# Fitting a minibinder to a HicB antitoxin

The surface this binder covers is a patch of helices and neighbouring strands on the type II toxin-antitoxin HicB family antitoxin of Dehalococcoides mccartyi. The binder is a helical protein of 85 residues. All structures and effects on binding described here come from computer prediction, not laboratory measurement.

Target sequence: MKDPVMYITLTHKIHKEGRLWVGICEELGTSAYGRTVDEVEEQLTEAVCLHLNTLEDVQESERFFKENNIVLHHIKPRQEKVSITVDEASDGATFFRPYVQSIPVFAGC

Starting binder: SEEEEEEEEEEEALRLFEERFERVVAEEGLEELIRSPNRIFRRATKLLIKELSARGIEFTSDILRRIMKYFSSYILRRLIELLAQ

Structure prediction before any mutation:
Amino acid sequence: MKDPVMYITLTHKIHKEGRLWVGICEELGTSAYGRTVDEVEEQLTEAVCLHLNTLEDVQESERFFKENNIVLHHIKPRQEKVSITVDEASDGATFFRPYVQSIPVFAGC
Amino acid sequence: SEEEEEEEEEEEALRLFEERFERVVAEEGLEELIRSPNRIFRRATKLLIKELSARGIEFTSDILRRIMKYFSSYILRRLIELLAQ
């Protein structure tokens, strides 16, 4: 039988380095980049999907969620607006976005 | 200690991934890496898992975290080089 869909919340840190935007999923350490914030979010979502699918393929997902205190939800959490932090050492704002990810993540990766 | 042995295995796994991944990129080409990065990562990761199994090293979430960080940094460096013409 198919598994029920679960949800987790991850944290995307997005900042600018020179002419590129850089995104990092803090829980996974996965990075992506793009010329716009929208592009970096798209690329980061794909990288996160790859990471999580690989964890599932090698049966390490449960350990990962436990070690990083990631709670699985049966109902999709409401996505909140993010705070914006200005770093004096960078060219622009650094901001953190919660990102809600469905589990399993079979499609698209 | 057990902590030191785990760290040594993770360091070795990362070195092996770096070697395997860079060979895969050389075979496929930089353009293919930019076009299909996830496929190339998966190919290199399969080679790593096989090598670790032969050496009795378990592929763990910590190892995955390290190789993914390397992979992401590698792509970022290549993009910066392409944009800096």

Every change is made in the binder, and helix numbers refer to the binder too. Each variant is built on the working design, the best one so far, and compared with it.

## F41L+F59L+L64Y+S72P

What is the expected affinity change for this variant? A decrease, so it is set aside.

In the starting binder, F41 rests on target L50, F59 on target V58, and L64 on target H51, T54 and L55. The variant cannot be placed reliably. Proline may disrupt helix 4 where S72 hydrogen-bonds to target S31 and Y33.

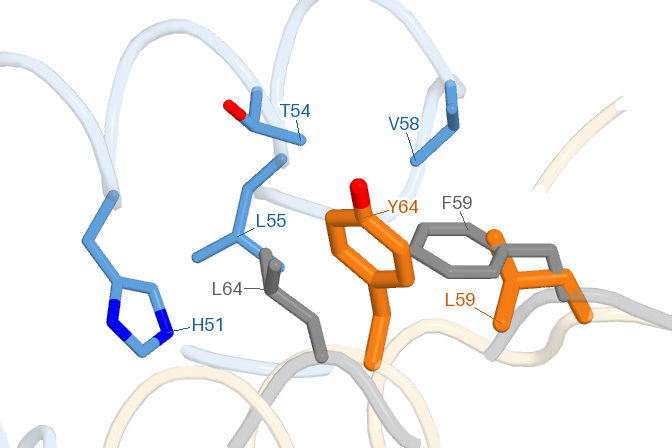
L64Y and F59L are laid onto the earlier pose near target H51, T54, L55 and V58, with old side chains gray, new ones orange and target residues blue. These views use one predicted model apiece and draw its polar contacts as dashes; some don't hold up in repeat predictions, and the text doesn't count them.

## F41Y+I49S+D62S+I80K

Following these changes, how does the binder compare with the working design? It is predicted to bind worse and is dropped.

No dependable pose emerges. In helix 3, F41Y and I49S add polar groups beside target L50 and V58, which may suit those nonpolar partners poorly. D62 and I80 have no lasting target contact to lose.

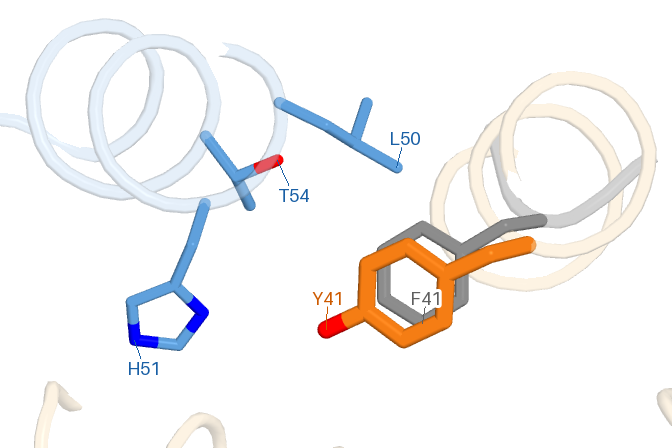
F41Y is shown with target L50, H51 and T54.

## S36R+E58M+M68S

Will the target be bound less tightly after these changes? No, the prediction is much tighter binding, and this becomes the working design.

In a binder loop, E58 sits near the like charge of target E60, and neutral methionine plausibly relieves that repulsion. M68S gives up packing on target L50 and H51, while position 36 stays out of contact. Binder I34 gains a backbone hydrogen bond to target Y33, and P37 now leans on that ring. No change can be credited alone.

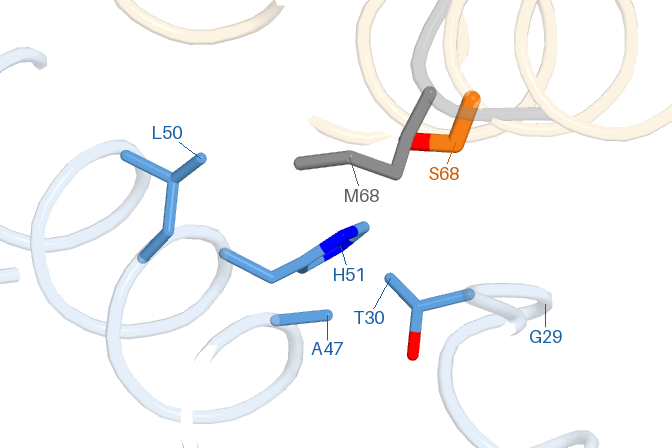
M68S is shown with target G29, T30, L50 and H51.

## I34V+F41N+S61L

Does this variant hold the target more tightly or more loosely? Far more loosely, by prediction, so it is discarded.

Its placement is uncertain. S61 in helix 4 hydrogen-bonds to target E60 and touches target F64, and leucine may be too bulky there. F41N also puts a polar amide beside nonpolar target L50.

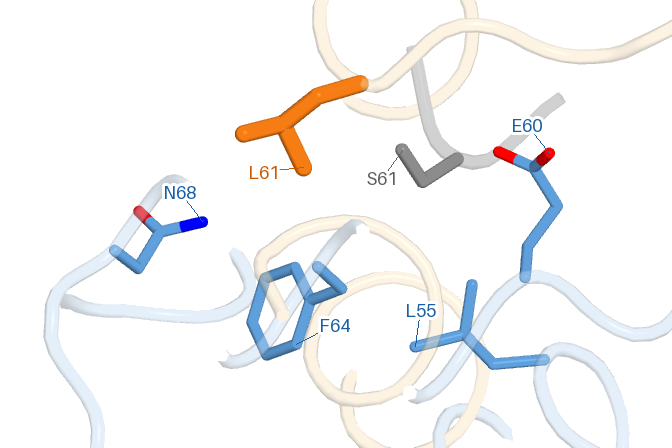
S61L is laid onto the earlier pose near target L55, E60 and F64.

## L33I+T45S+D62P+L79K

Would this variant bind better or worse than the working design? Much worse, the prediction says, and it is not kept.

With no trustworthy pose, the causes are guesses. D62P removes a salt bridge to target R63 and puts proline in helix 4. L79K brings a charge to where leucine lies against target L20 and Y33.

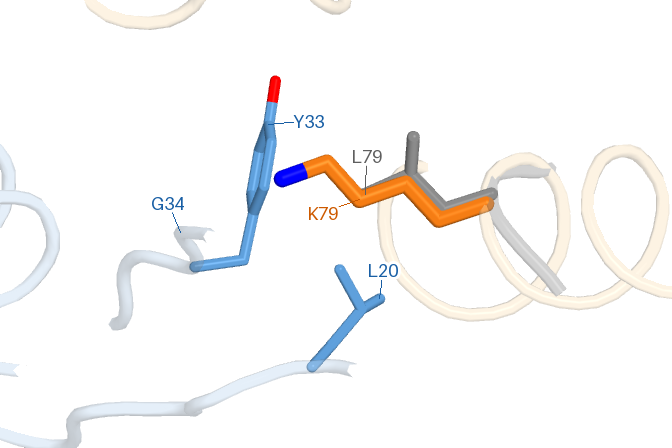
L79K is laid onto the earlier pose near target L20, Y33 and G34.

## I34G+R42L+S72A

Should this combination be avoided? Yes, predicted binding drops, and the working design stays.

R42 in helix 3 packs against target L50 and C109 and hydrogen-bonds to the latter's backbone, whereas leucine only grazes target L50 and T54. G34 loses the backbone bond to target Y33. A72 makes such a bond instead, but gives up serine's bond to target S31.

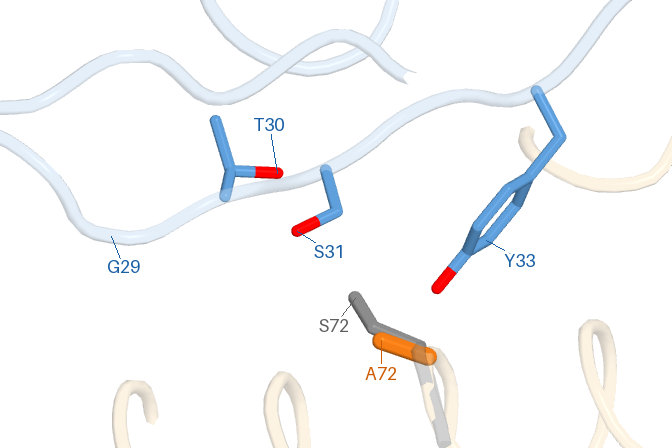
S72A is shown with target T30, S31 and Y33.

## R42L+S72Y+L83Y

How is affinity expected to shift with these changes? Downward, so they are left behind.

L42 keeps target L50 but loses target C109. Y72 lies against target T30 and S31, while Y83, at the end of helix 4, loosens the contact with target L20. The added aromatic bulk apparently fails to offset the losses.

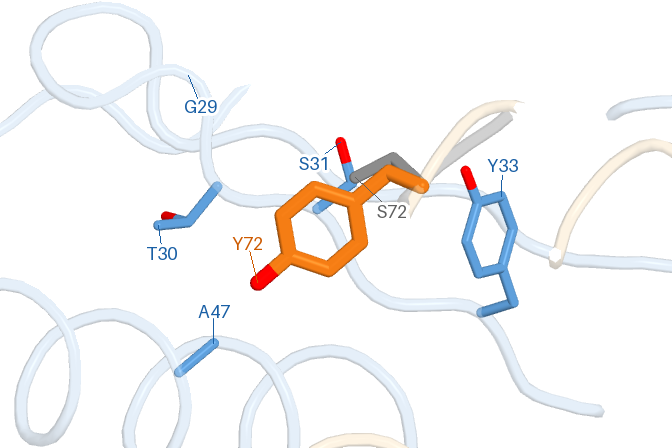
S72Y is shown with target T30, S31 and Y33.

## R42V+F59I+L83M

How does the binder fare against the working design after these changes? Its predicted binding is far worse, and it is dropped.

V42 loses target C109. In the loop, F59 spans target T54 and V58, but the smaller isoleucine reaches only V58, and binder L64 slips off target H51. This thinner packing probably outweighs the contact M83 adds with target R19.

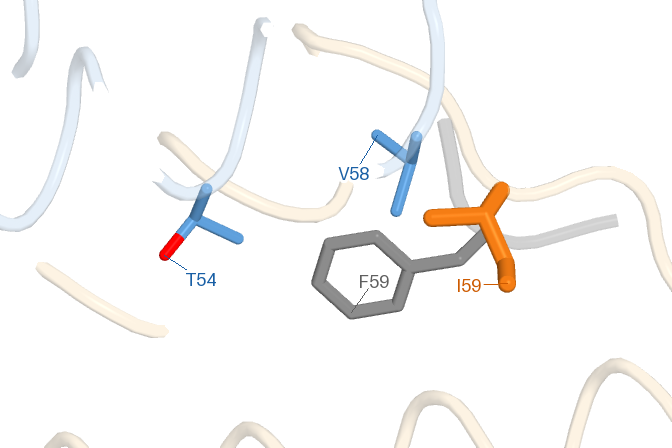
F59I is shown with target T54 and V58.

## P37R+R42E+F59N

Will these changes loosen the hold on the target? Yes, greatly in the prediction, so none is carried forward.

No convincing complex forms in the model. P37R replaces the proline resting on target Y33, R42E reverses a charge beside target L50 and C109, and F59N offers a polar group to target V58. Any of them could be responsible.

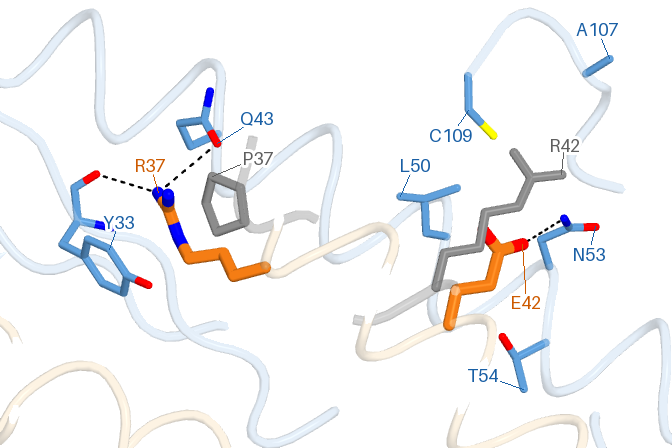
R42E and P37R are shown with target Y33, Q43, L50 and C109.

## M58Y+S61K+L64Y+L76Y

Is binding tighter or looser with this set? It is predicted to be much looser, and the working design stands.

The pose is unresolved. Lysine at 61 might seem a good partner for target E60, but it displaces a compact serine already bonded there. Tyrosine at 64 may crowd the site formed by target H51, T54 and L55.

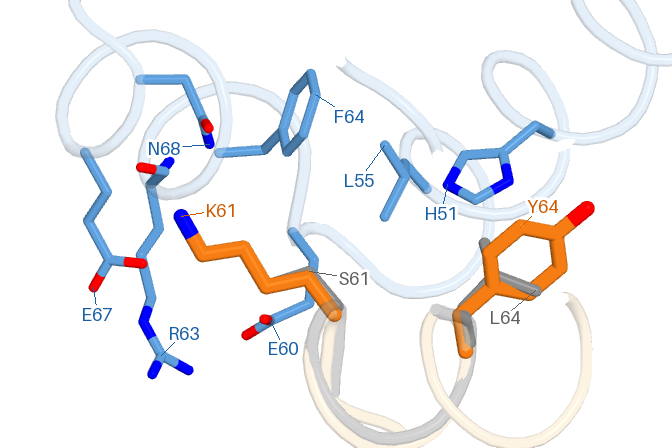
S61K and L64Y are laid onto the earlier pose near target H51, L55, E60 and F64.

## L33M+D62A+R65M

Would this variant bind better or worse? Neither: predicted binding is about the same, and the working design is retained.

In helix 4, D62A removes both a salt bridge to target R63 and a like charge near target E67, effects that may cancel. R65M trades a hydrogen bond to the backbone of target E27 for packing on target L28 and F64. Position 33 still just brushes target Y33.

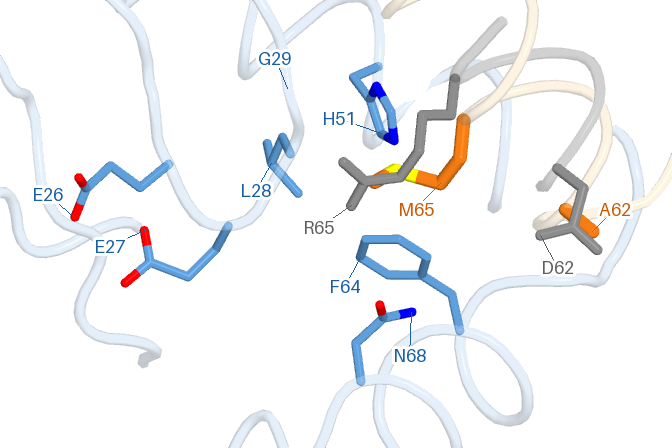
R65M and D62A are shown with target E27, L28 and F64.

## I34V+F41Y+L64M+I75T

Are these changes best avoided? Yes, computed binding falls sharply, and they are rejected.

The variant has no reliable pose. Flexible methionine may fit target H51, T54 and L55 less snugly than L64 does, and I75T shrinks a nonpolar contact with target Y33.

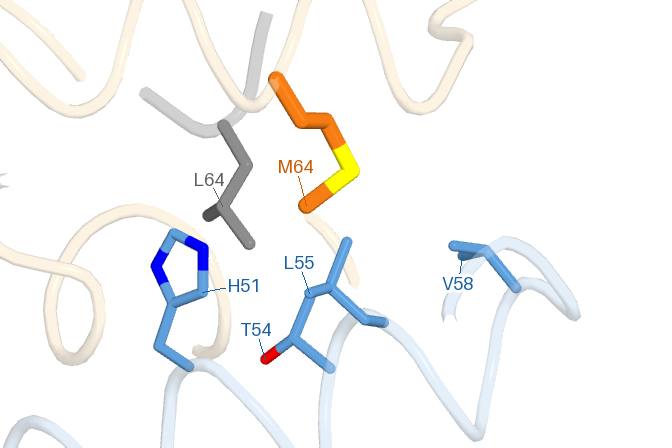
L64M is shown with target H51, T54, L55 and V58.

## I34L+I49G+R65K+S72W

What is the expected effect on affinity? A decrease, so the working design is unchanged.

L34 and K65 preserve the hydrogen bonds to target Y33 and E27, and W72 packs against target T30 and S31. However, G49 has no side chain to cover target V58 and may weaken helix 3. Binder N38 also loses its bonds to target Q43 and E46.

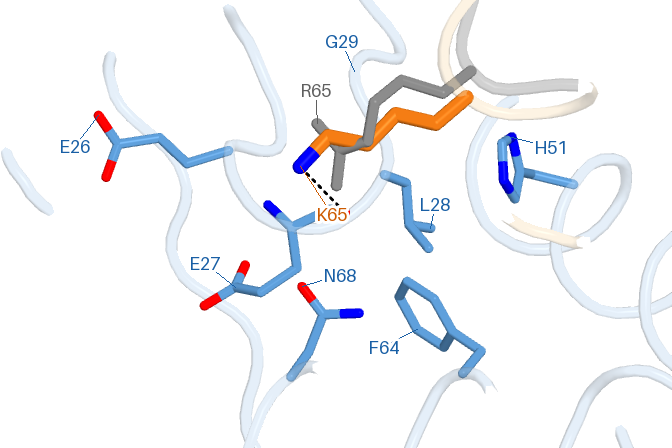
R65K is shown with target E27, L28 and G29.

## T60V+K69R+I75L

With these changes, how does the binder compare? It is predicted to bind worse and is set aside.

V60 in the loop gains packing on target V58, R69 still only skims target G29, and L75 stays on target Y33. That tyrosine exchanges binder I34 and P37 for S72 and L76. The contacts do not clearly explain the decline.

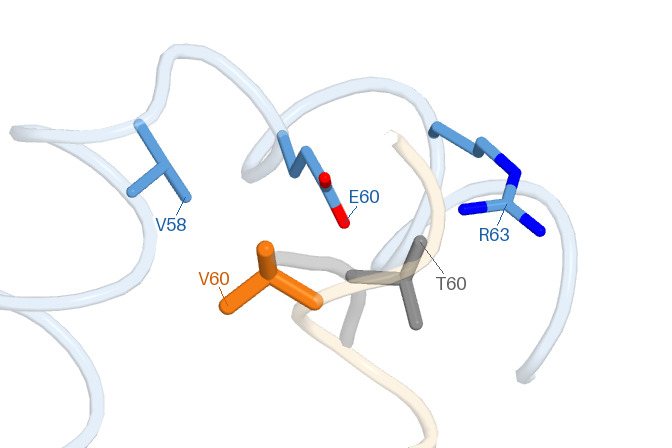
T60V is shown with target V58, E60 and R63.

## E18V+I34P+R36S+L64Y

Will the target be held less tightly here? Yes, far less in the prediction, and the variant is discarded.

No credible pose is found. Proline may distort helix 2 where I34 bonds to target Y33, and tyrosine may again be too large for the site of L64. Binder positions 18 and 36 have no regular target partner.

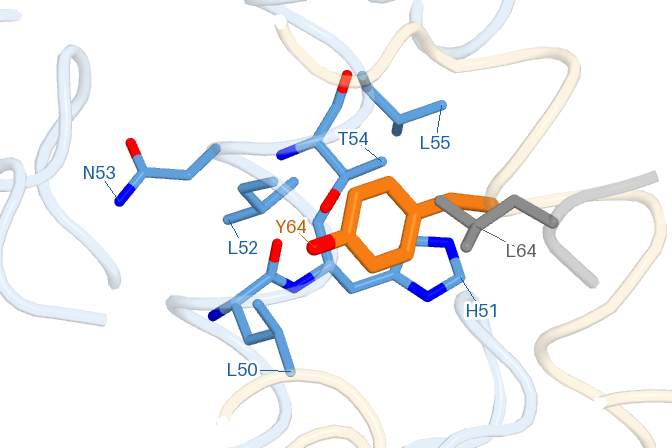
L64Y is laid onto the earlier pose near target H51, T54 and L55.

## L30V+N38F+F41L+S72A

Does this variant bind more tightly or more loosely? More tightly, by prediction, and it becomes the working design.

In helix 3, F38 gives up asparagine's hydrogen bonds but spreads across target A32, Q43, E46, A47 and L50. L41 settles onto target L50, which F41 only brushed. A72 swaps a bond to target S31 for a backbone bond to target Y33, and V30 makes no contact. Broader nonpolar packing is the likely benefit. F41L and S72A also appear in weaker variants, so their company seems to matter.

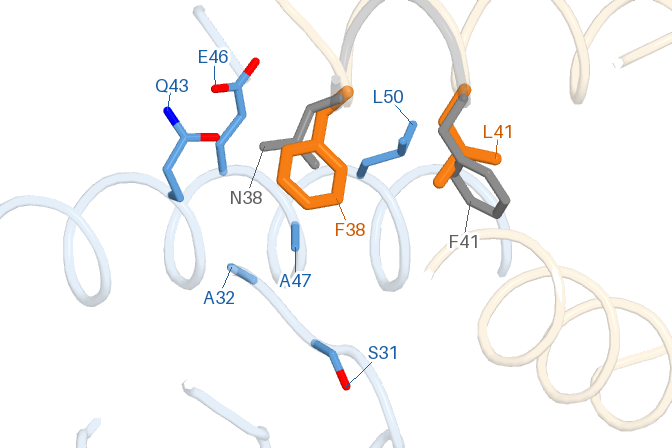
N38F and F41L are shown with target A32, Q43, E46, A47 and L50.

## T45I+S68M+I75H+L76H

Would this variant bind better or worse than the working design? Better, the prediction says, and it takes over that role.

I45 packs against target L50 and T54, where threonine made only a glancing contact. The restored M68 replaces a hydrogen bond to target H51 with packing on target A47 and H51. H76 stays on target Y33, while H75 eases away. Fuller coverage of the target helix probably helps, suggesting that the earlier gain with M68S came from its companion changes.

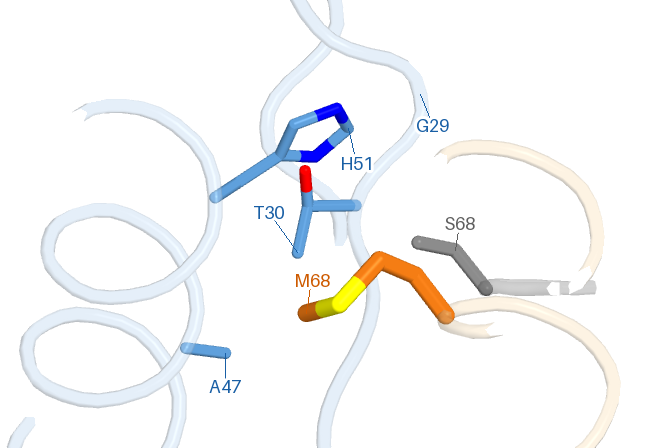
S68M is shown with target T30, A47 and H51.

## F38V+I45V+F59G+L83F

Should this set be avoided? Yes, predicted binding drops, and it is not adopted.

V38 no longer reaches target A32, V45 loses target L50, and G59 scarcely meets target V58. F83 leaves target R19 and L20 for target R35. The smaller side chains likely leave the interface underfilled.

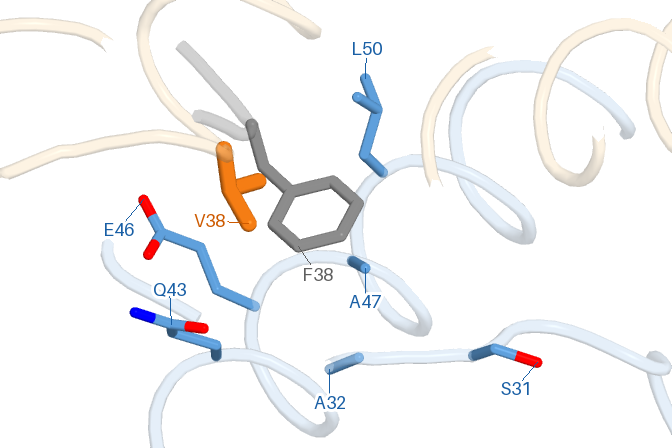
F38V is shown with target A32, Q43, E46 and A47.

## F38I+F59Y+L64V+A72Q

What affinity change is expected for this variant? A large decrease, so the working design stays.

I38 touches target L50 but loses target A32 and Q43, and V64 falls short of target T54. Binder S61 also loses its backbone bond to target E60. Y59 reaches target T54 and Q72 bonds to target S31, apparently without making up the difference.

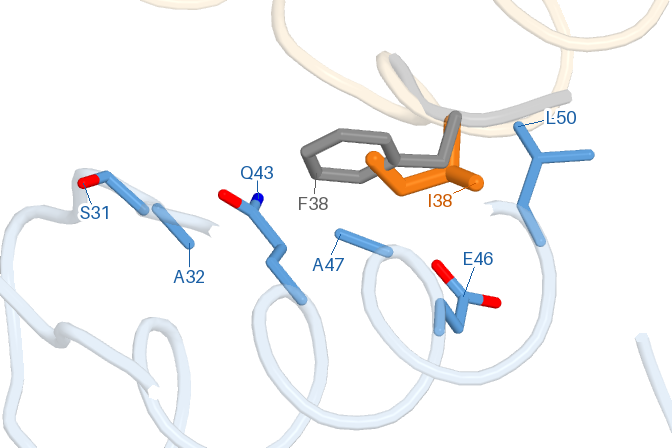
F38I is shown with target A32, Q43, A47 and L50.

## What this target wants from a binder

The best design overall carries S36R+E58M+L30V+N38F+F41L+S72A+T45I+I75H+L76H, with M68 restored. It has a confidently modelled interface and is predicted to bind far better than the start.

Final binder: SEEEEEEEEEEEALRLFEERFERVVAEEGVEELIRRPFRILRRAIKLLIKELSARGIMFTSDILRRIMKYFASYHHRRLIELLAQ

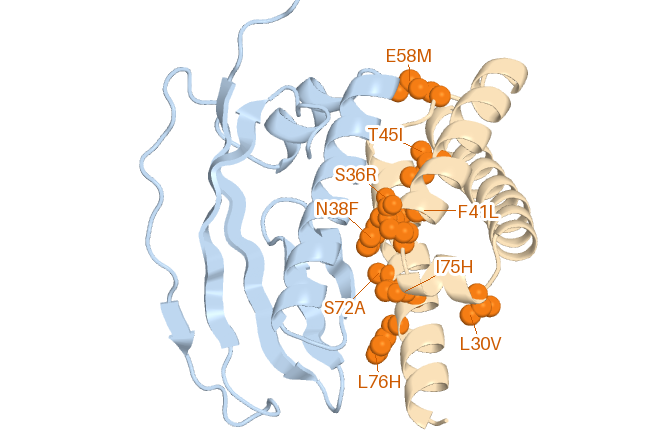
The final complex shows the target in pale blue and the binder in pale orange, with side chains that differ from the start as orange spheres.

Because changes always come in groups, preferences at single positions are inferences. The predictions favor close, mostly nonpolar coverage of the target from Q43 to V58. Helix 3 supplies an aromatic F38 over target A32 and A47, aliphatic L41 and I45 on target L50, and I49 on target V58. F59 joins in at target V58, while L64 and M68 flank target H51. Further along helix 4, H76, L79 and L83 cover the target's strand edge at Y33 and L20.

The predictions also favor a neutral residue at binder position 58 and a small serine at 61, both near target E60, and alanine or serine at 72. Every variant replacing binder I34, R42, F59, S61 or L64 is predicted to bind worse. Other things to avoid are new prolines in the helices, bulky residues at 72, and shrinking or adding charge to the nonpolar side chains that fill the interface.